Researcher: The target is a YbjN domain-containing protein from Comamonadaceae.

Target sequence: MKPSTQDLITYLEQNDLKYAQRADNEDMVMLGFSTRRVSLSLLFVCEGRTVQLLCRLPFRAQHAQFNAVKDYFTHVNYLLKSGCFELDMRDGEMNMRSATFLSKERLSAEQAELLLLTVTHTVDEYISGLQDVLFRQETSSTAVNDNLAPLEAGVPPGVLVC

Starting binder: MARFATVDADFDPDDGDFRVPVEVSDPDDPDDTITFWFHFSEDDFDGDTVDFILNDTDGGDLLDVRIRRRRR

Predicted complex (target, then binder):
């Protein structure tokens, strides 16, 4: 386990945050984190002189939405001071990623906190716009001259379909 | 398609910290398994369970893991 991984774990435990590690790579530290708008899955990757934080977004883009998502992420990323939103063009997975660089392979509690809060606040700030892109594009792409292809007919409130 | 595991936690009030291994298999290949170590405290329980959502590094299947307190 790298010294920065231990430093991260110390920070997480001091802040009463639960976490998980892969047995085959203890330098990958995973946790859930809730913001006002969304529950997030976080992955810290501790490597020599860097600690990265990857936040997996709880949506997957459909291929027809890729251009709109790319436009949105390009606009947002231009405004960010650090990190970026990412679209995996192979399968529509979306992430927000950032990193911090280490002095002497050590991670301070302040660095850990800033990385965590910066990523989670950035996602929380821009997640509603992403939802608009995903759902508005579905709605706006419905052809007026054909029978509208509705979103899959929603199950009425209170009914689950498995 | 739900990906989750339920594991009984080995609770000892004198230890202070909980560390629980969970073996997770690929639903398409049950012989290909990954073990995760979960770290939590008494304060993380909602009733008798602690819940996690994991971001798997291999392209991001999300896993729900529920750990239950085992009675002493």
């Amino acid at each position: 386990m790298k010294p920065s991984t231990q430093d991260l774990i110390t920070y997480l435990e001091q802040n009463d945050l639960k976490y998980a590690q892969r047995a085959d790579n203890e330098d990958m530290v995973m946790l859930g984190f809730s913001t006002r708008r969304v529950s997030l899955s976080l992955l810290f990757v501790c490597e020599g002189r860097t600690v990265q934080l990857l936040c997996r977004l709880p949506f997957r883009a459909q291929h027809a939405q890729f251009n709109a998502v790319k436009d949105y992420f390009t606009h947002v990323n231009y405004l960010l001071k650090s990190g970026c939103f990412e679209l995996d063009m192979r399968d529509g997975e979306m992430n927000m990623r950032s990193a911090t660089f280490l002095s002497k392979e050590r991670l301070s509690a302040e660095q850990a906190e800033l990385l965590l809060l910066t990523v989670t606040h950035t996602v929380d700030e821009y997640i509603s716009g992403l939802q608009d892109v995903l759902f508005r594009q579905e709605t706006s792409s419905t052809a007026v001259n054909d029978n509208l292809a509705p979103l899959e007919a929603g199950v009425p409130p209170g009914v689950l379909v498995c | 398609m739900a990906r989750f595991a339920t594991v009984d936690a080995d609770f000892d009030p004198d230890d202070g910290d909980f560390r629980v291994p969970v073996e997770v298999s690929d639903p398409d290949d049950p012989d290909d398994t990954i073990t995760f170590w979960f770290h939590f405290s008494e304060d993380d329980f909602d009733g008798d369970t602690v819940d996690f959502i994991l971001n798997d590094t291999d392209g991001g299947d999300l896993l729900d893991v529920r750990i239950r307190r085992r009675r002493r």

Modeller: All structures and binding changes here are computed predictions, not laboratory measurements.

Researcher: Is D56Y with D58G likely to harm binding?

Modeller: Yes, predicted binding falls sharply. Binder Asp56 has no steady contact and Asp58 only grazes target Arg22, yet the variant has no reliable pose. The contacts don't explain this, though glycine may loosen the loop. The starting binder remains the working design.

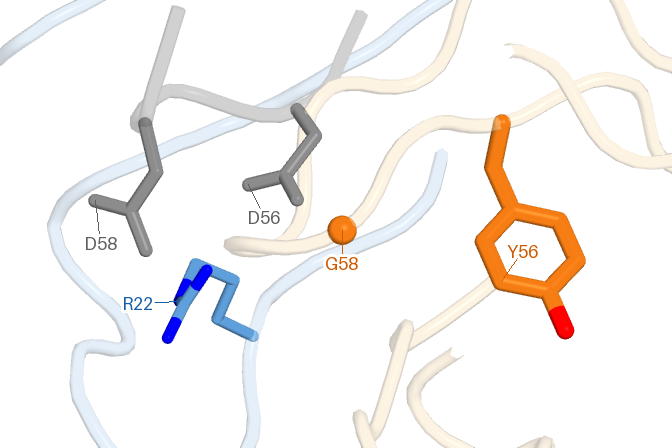
D56Y and D58G overlaid on the earlier pose near target Arg22, with old side chains gray, new ones orange and target residues blue. Here and below, any dashes link polar atoms that lie close in one sampled model; some don't hold up in repeat predictions, and the text doesn't count them.

Researcher: How does H39Y with L54M look for binding?

Modeller: Very poor in the prediction. Binder His39 pairs backbones with target Tyr19 and hydrogen-bonds to Gln21, while binder Leu54 rests on target Met30. The variant cannot be placed confidently; perhaps the larger tyrosine disturbs the strand pairing, but either substitution could be responsible.

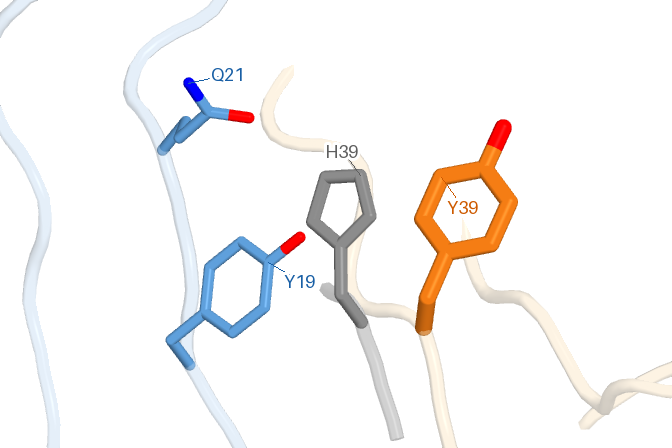
H39Y overlaid on the earlier pose, with target Tyr19 and Gln21.

Researcher: Does F40H with G60L strengthen the binder's hold?

Modeller: No, modelled binding weakens. Binder Phe40 brushes target Lys18, and binder Gly60 hydrogen-bonds through its backbone to target Arg56. Neither replacement keeps a steady contact, and the pose shifts. Leucine may not suit a loop shape that glycine allows.

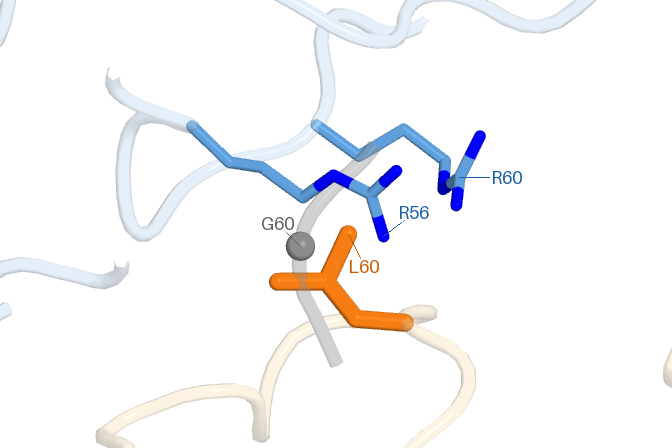
G60L in the new pose, with target Arg56 and Arg60.

Researcher: Weaker or stronger: the binder with F52I and G60Y?

Modeller: Much weaker, as predicted here. Binder Phe52 lies against target Lys18 and Tyr19, whereas isoleucine meets Leu160 in a shifted pose. Binder Tyr60 lacks glycine's backbone bond to target Arg56. Either loss could matter.

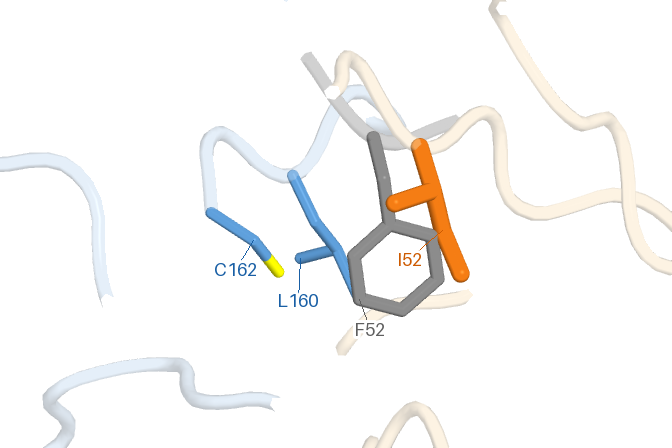
F52I in the new pose, with target Leu160 and Cys162.

Researcher: Does the T35Y and L62M variant gain or lose affinity against the working design?

Modeller: It loses a great deal of predicted affinity. Binder Thr35 pairs backbones with target Ala23, and binder Leu62 just reaches target Ser41. No dependable pose emerges afterwards, possibly because tyrosine crowds the paired strands.

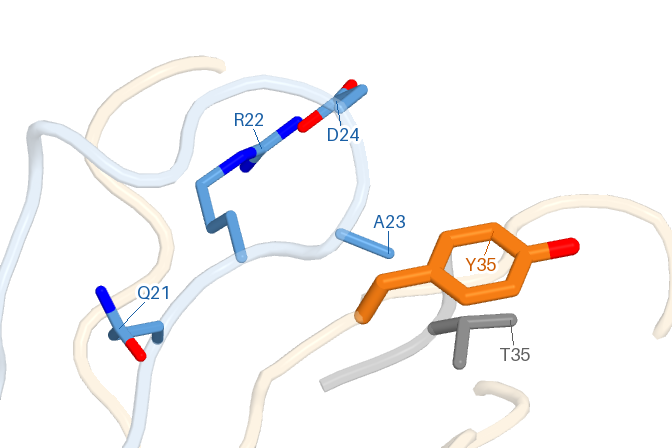
T35Y overlaid on the earlier pose, with target Gln21 through Asp24.

Researcher: Is F36E with F38L likely to be harmful?

Modeller: Yes, it is expected to be very harmful. On the binder's third strand, Phe36 covers target Arg22 and Met30, and Phe38 covers target Ala20. The variant's placement is uncertain. Putting a charge beside methionine while shrinking the neighbouring side chain probably spoils a hydrophobic patch.

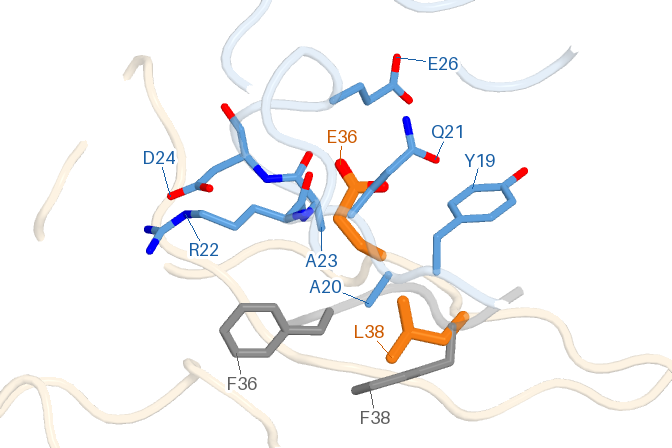
F36E and F38L overlaid on the earlier pose, with target residues including Ala20 and Arg22.

Researcher: How does T57F with D64F look?

Modeller: Promising: predicted binding improves, and both substitutions enter the working design. In a binder loop, Thr57 touches target Met28 and Leu43; phenylalanine spreads across target Ser41, Leu42, Leu43, Leu54 and Arg56. A broad ring plausibly suits this leucine-rich surface. Binder position 64 has no steady contact either way, though its contribution cannot be excluded. The pose also shifts, taking binder Phe52 from target Lys18 and Tyr19 to Leu160 and Cys162.

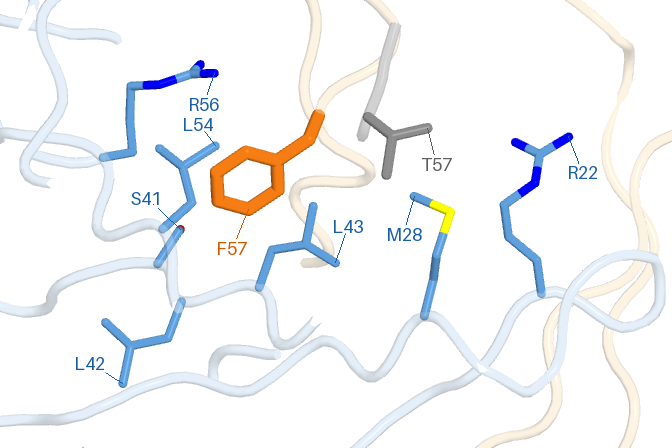
T57F with target Ser41, Leu42, Leu43, Leu54 and Arg56.

Researcher: Does F52L with F57L strengthen the hold?

Modeller: No, computed binding gets weaker. Binder Leu52 keeps phenylalanine's partners, but Leu57 loses target Leu42 and Leu54, despite adding a backbone bond to Arg56. The smaller side chain seems to cover too little of the patch.

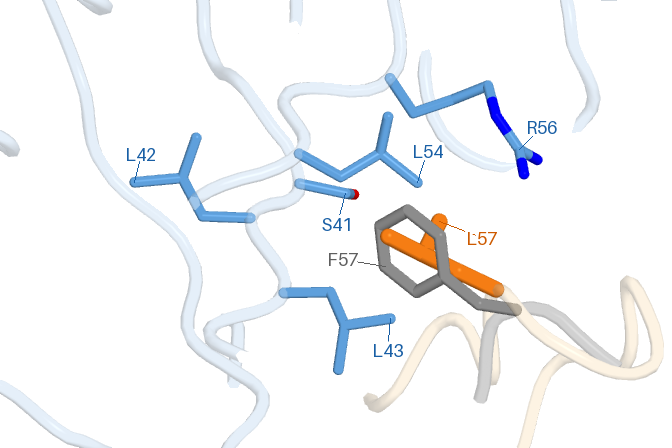
F57L with target Ser41, Leu42, Leu43, Leu54 and Arg56.

Researcher: Weaker or stronger with D58P and L62I?

Modeller: Far weaker in the model. In the working design, binder Asp58 forms a salt bridge with target Arg22, which proline cannot make. Binder Ile62 loses leucine's contact with target Pro150. Binder Phe57 also leaves target Ser41 and Leu42, suggesting that proline distorts the loop.

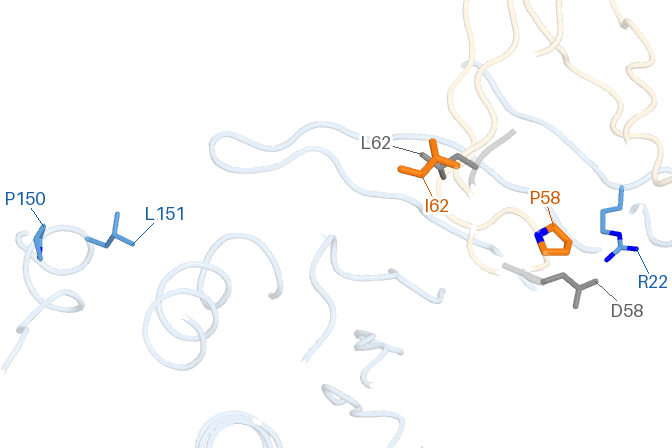
L62I and D58P with target Arg22, Pro150 and Leu151.

Researcher: Does I34V with F36Y gain or lose affinity?

Modeller: It loses predicted affinity. Binder Ile34 leans on target Arg22, which the shorter valine scarcely reaches. Binder Tyr36 retains the contacts with target Arg22 and Met30, but its hydroxyl may be awkward to bury.

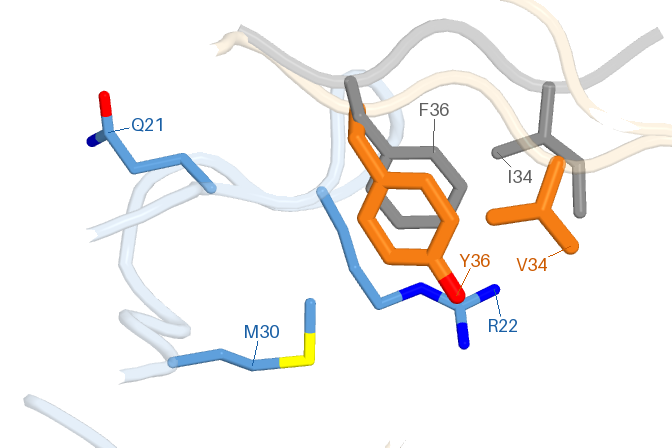
F36Y and I34V with target Gln21, Arg22 and Met30.

Researcher: Is F36L with F40D likely to harm binding?

Modeller: Yes, severely, by the prediction. Binder Leu36 still meets target Arg22 and Met30, and binder Asp40 engages target Lys18 more than phenylalanine does. However, the pose shifts and binder Asp44 loses its salt bridge to that lysine, perhaps through competition between the aspartates.

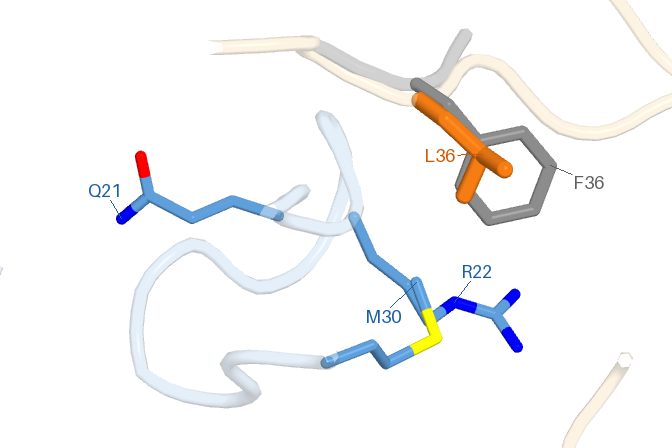
F36L with target Gln21, Arg22 and Met30.

Researcher: How does F52M with D58E look?

Modeller: Poor; modelled binding deteriorates greatly. The pose shifts, and binder residue 52 exchanges target Leu160 and Cys162 for Lys18, Tyr19, Ala20 and Leu31. Binder Glu58 loses aspartate's salt bridge to target Arg22, so length may matter there as well as charge.

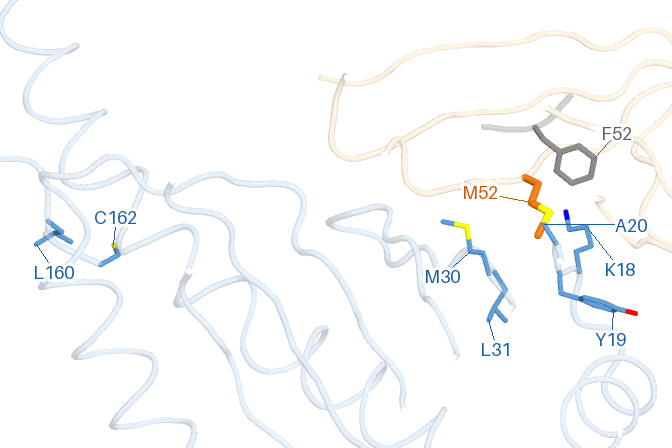
F52M with target Lys18, Tyr19, Ala20, Leu31, Leu160 and Cys162.

Researcher: Does F40Y with D51N strengthen binding?

Modeller: No, binding is expected to weaken. Binder Tyr40 loses phenylalanine's faint touch on target Lys18, while binder Asn51 preserves aspartate's packing against target Val159 and backbone pairing with Leu160. These small differences explain little, although binder Asn55 also loses its backbone bond to target Cys162.

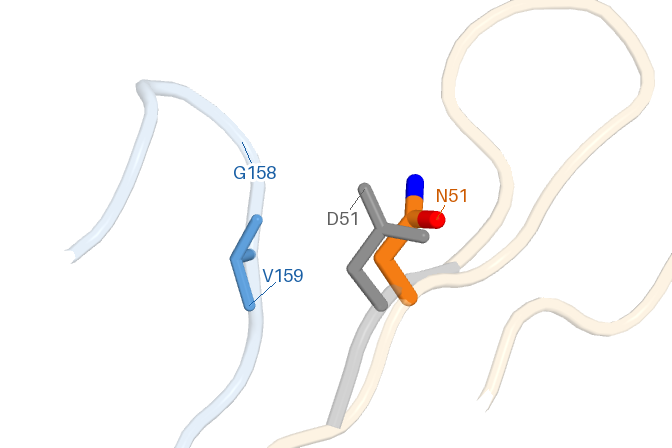
D51N with target Gly158 and Val159.

Researcher: Weaker or stronger with F36N and F52I?

Modeller: Much weaker by prediction, with a different pose. Binder residue 36 leaves target Arg22 and Met30 to hydrogen-bond with Gly32 and Ser34. Binder residue 52 moves from the target's tail onto Met30. Removing both rings probably removes packing that sets the binder's orientation.

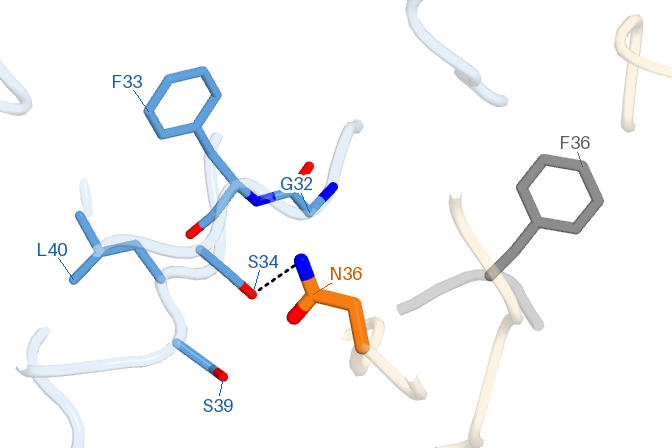
F36N in the new pose, with target Gly32, Phe33 and Ser34.

Researcher: Does D51Y with L62E gain or lose affinity?

Modeller: It loses computed affinity. Binder Tyr51 keeps aspartate's contacts with target Val159 and Leu160, but binder Glu62 gives up leucine's packing against target Pro150. Binder Phe57 also comes away from target Ser41, Leu42 and Leu43, which may be the greater cost.

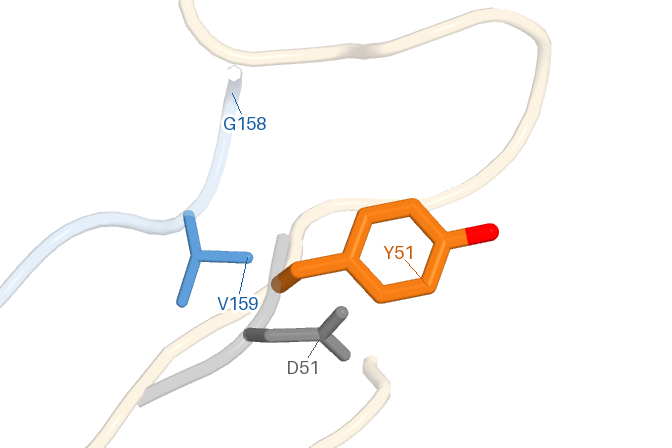
D51Y with target Gly158 and Val159.

Researcher: Is R19F with D51Q likely to be harmful?

Modeller: Yes, predicted binding declines. Binder Arg19 forms a salt bridge with target Glu26, whereas phenylalanine merely skims target Glu13 and Tyr19. Binder Gln51 stays on target Val159 but loses the backbone bond to Leu160. The light new contacts apparently don't repay the lost polar bonds.

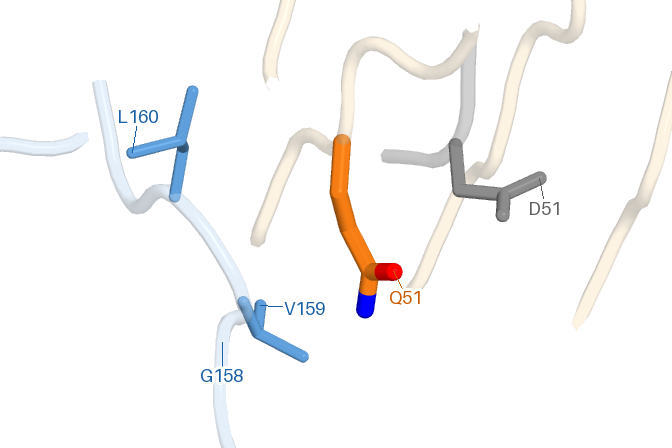
D51Q with target Gly158, Val159 and Leu160.

Researcher: How does D17R with V65I look?

Modeller: Promising: modelled binding improves, and both substitutions join the working design. Binder Asp17, in a loop, has no steady partner, but arginine lies against target Glu13 and forms a salt bridge. Its reach and positive charge probably help, though V65I, with no steady contact before or after, isn't tested separately. The pose shifts, returning binder Phe52 to target Lys18 and Tyr19 and breaking the bridge from binder Arg19 to target Glu26.

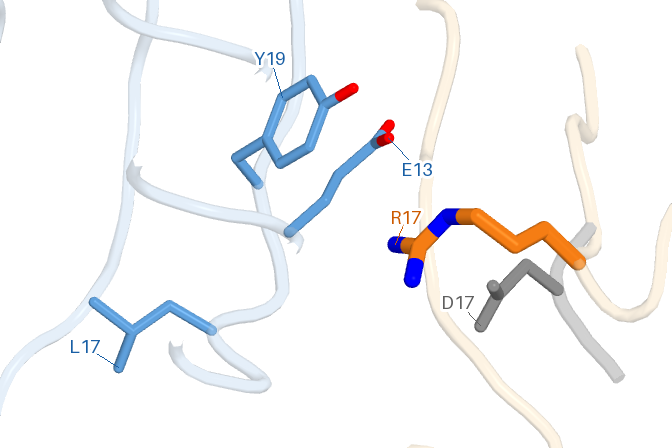
D17R with target Glu13, Leu17 and Tyr19.

Researcher: Which design is best overall?

Modeller: The one carrying D17R, T57F, D64F and V65I. It is predicted to bind far better than the start, with a confidently modelled interface.

Final binder: MARFATVDADFDPDDGRFRVPVEVSDPDDPDDTITFWFHFSEDDFDGDTVDFILNDFDGGDLLFIRIRRRRR

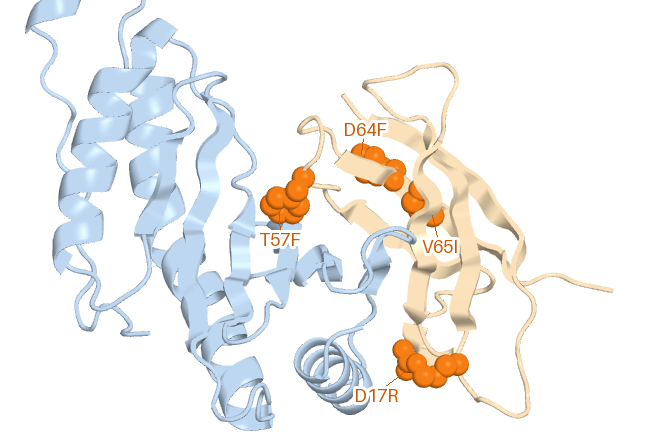
The final complex, with the target pale blue, the binder pale orange and side chains that differ from the start as orange spheres.

Researcher: What does this target want from a binder?

Modeller: The predictions favor a strand whose Thr35, Trp37 and His39 pair backbones with target Ala23, Gln21 and Tyr19. Around it they favor hydrophobic binder side chains: Ile34 and Phe36 against target Arg22, Phe36 and Leu54 against target Met30, Phe38 on target Ala20, and Phe52 on target Lys18 and Tyr19.

In the binder's loops, they favor an aromatic ring at 57 for the target's leucine patch, a short acid at 58 for target Arg22, and a long positive side chain at 17 for target Glu13.

They disfavor variants that shrink the rings at binder positions 36, 52 or 57, add polarity at 36 or 40, put bulk at 35, 39 or 60, or replace Asp51, Asp58 or Leu62. Because every step pairs two substitutions, each preference at a single position remains an inference.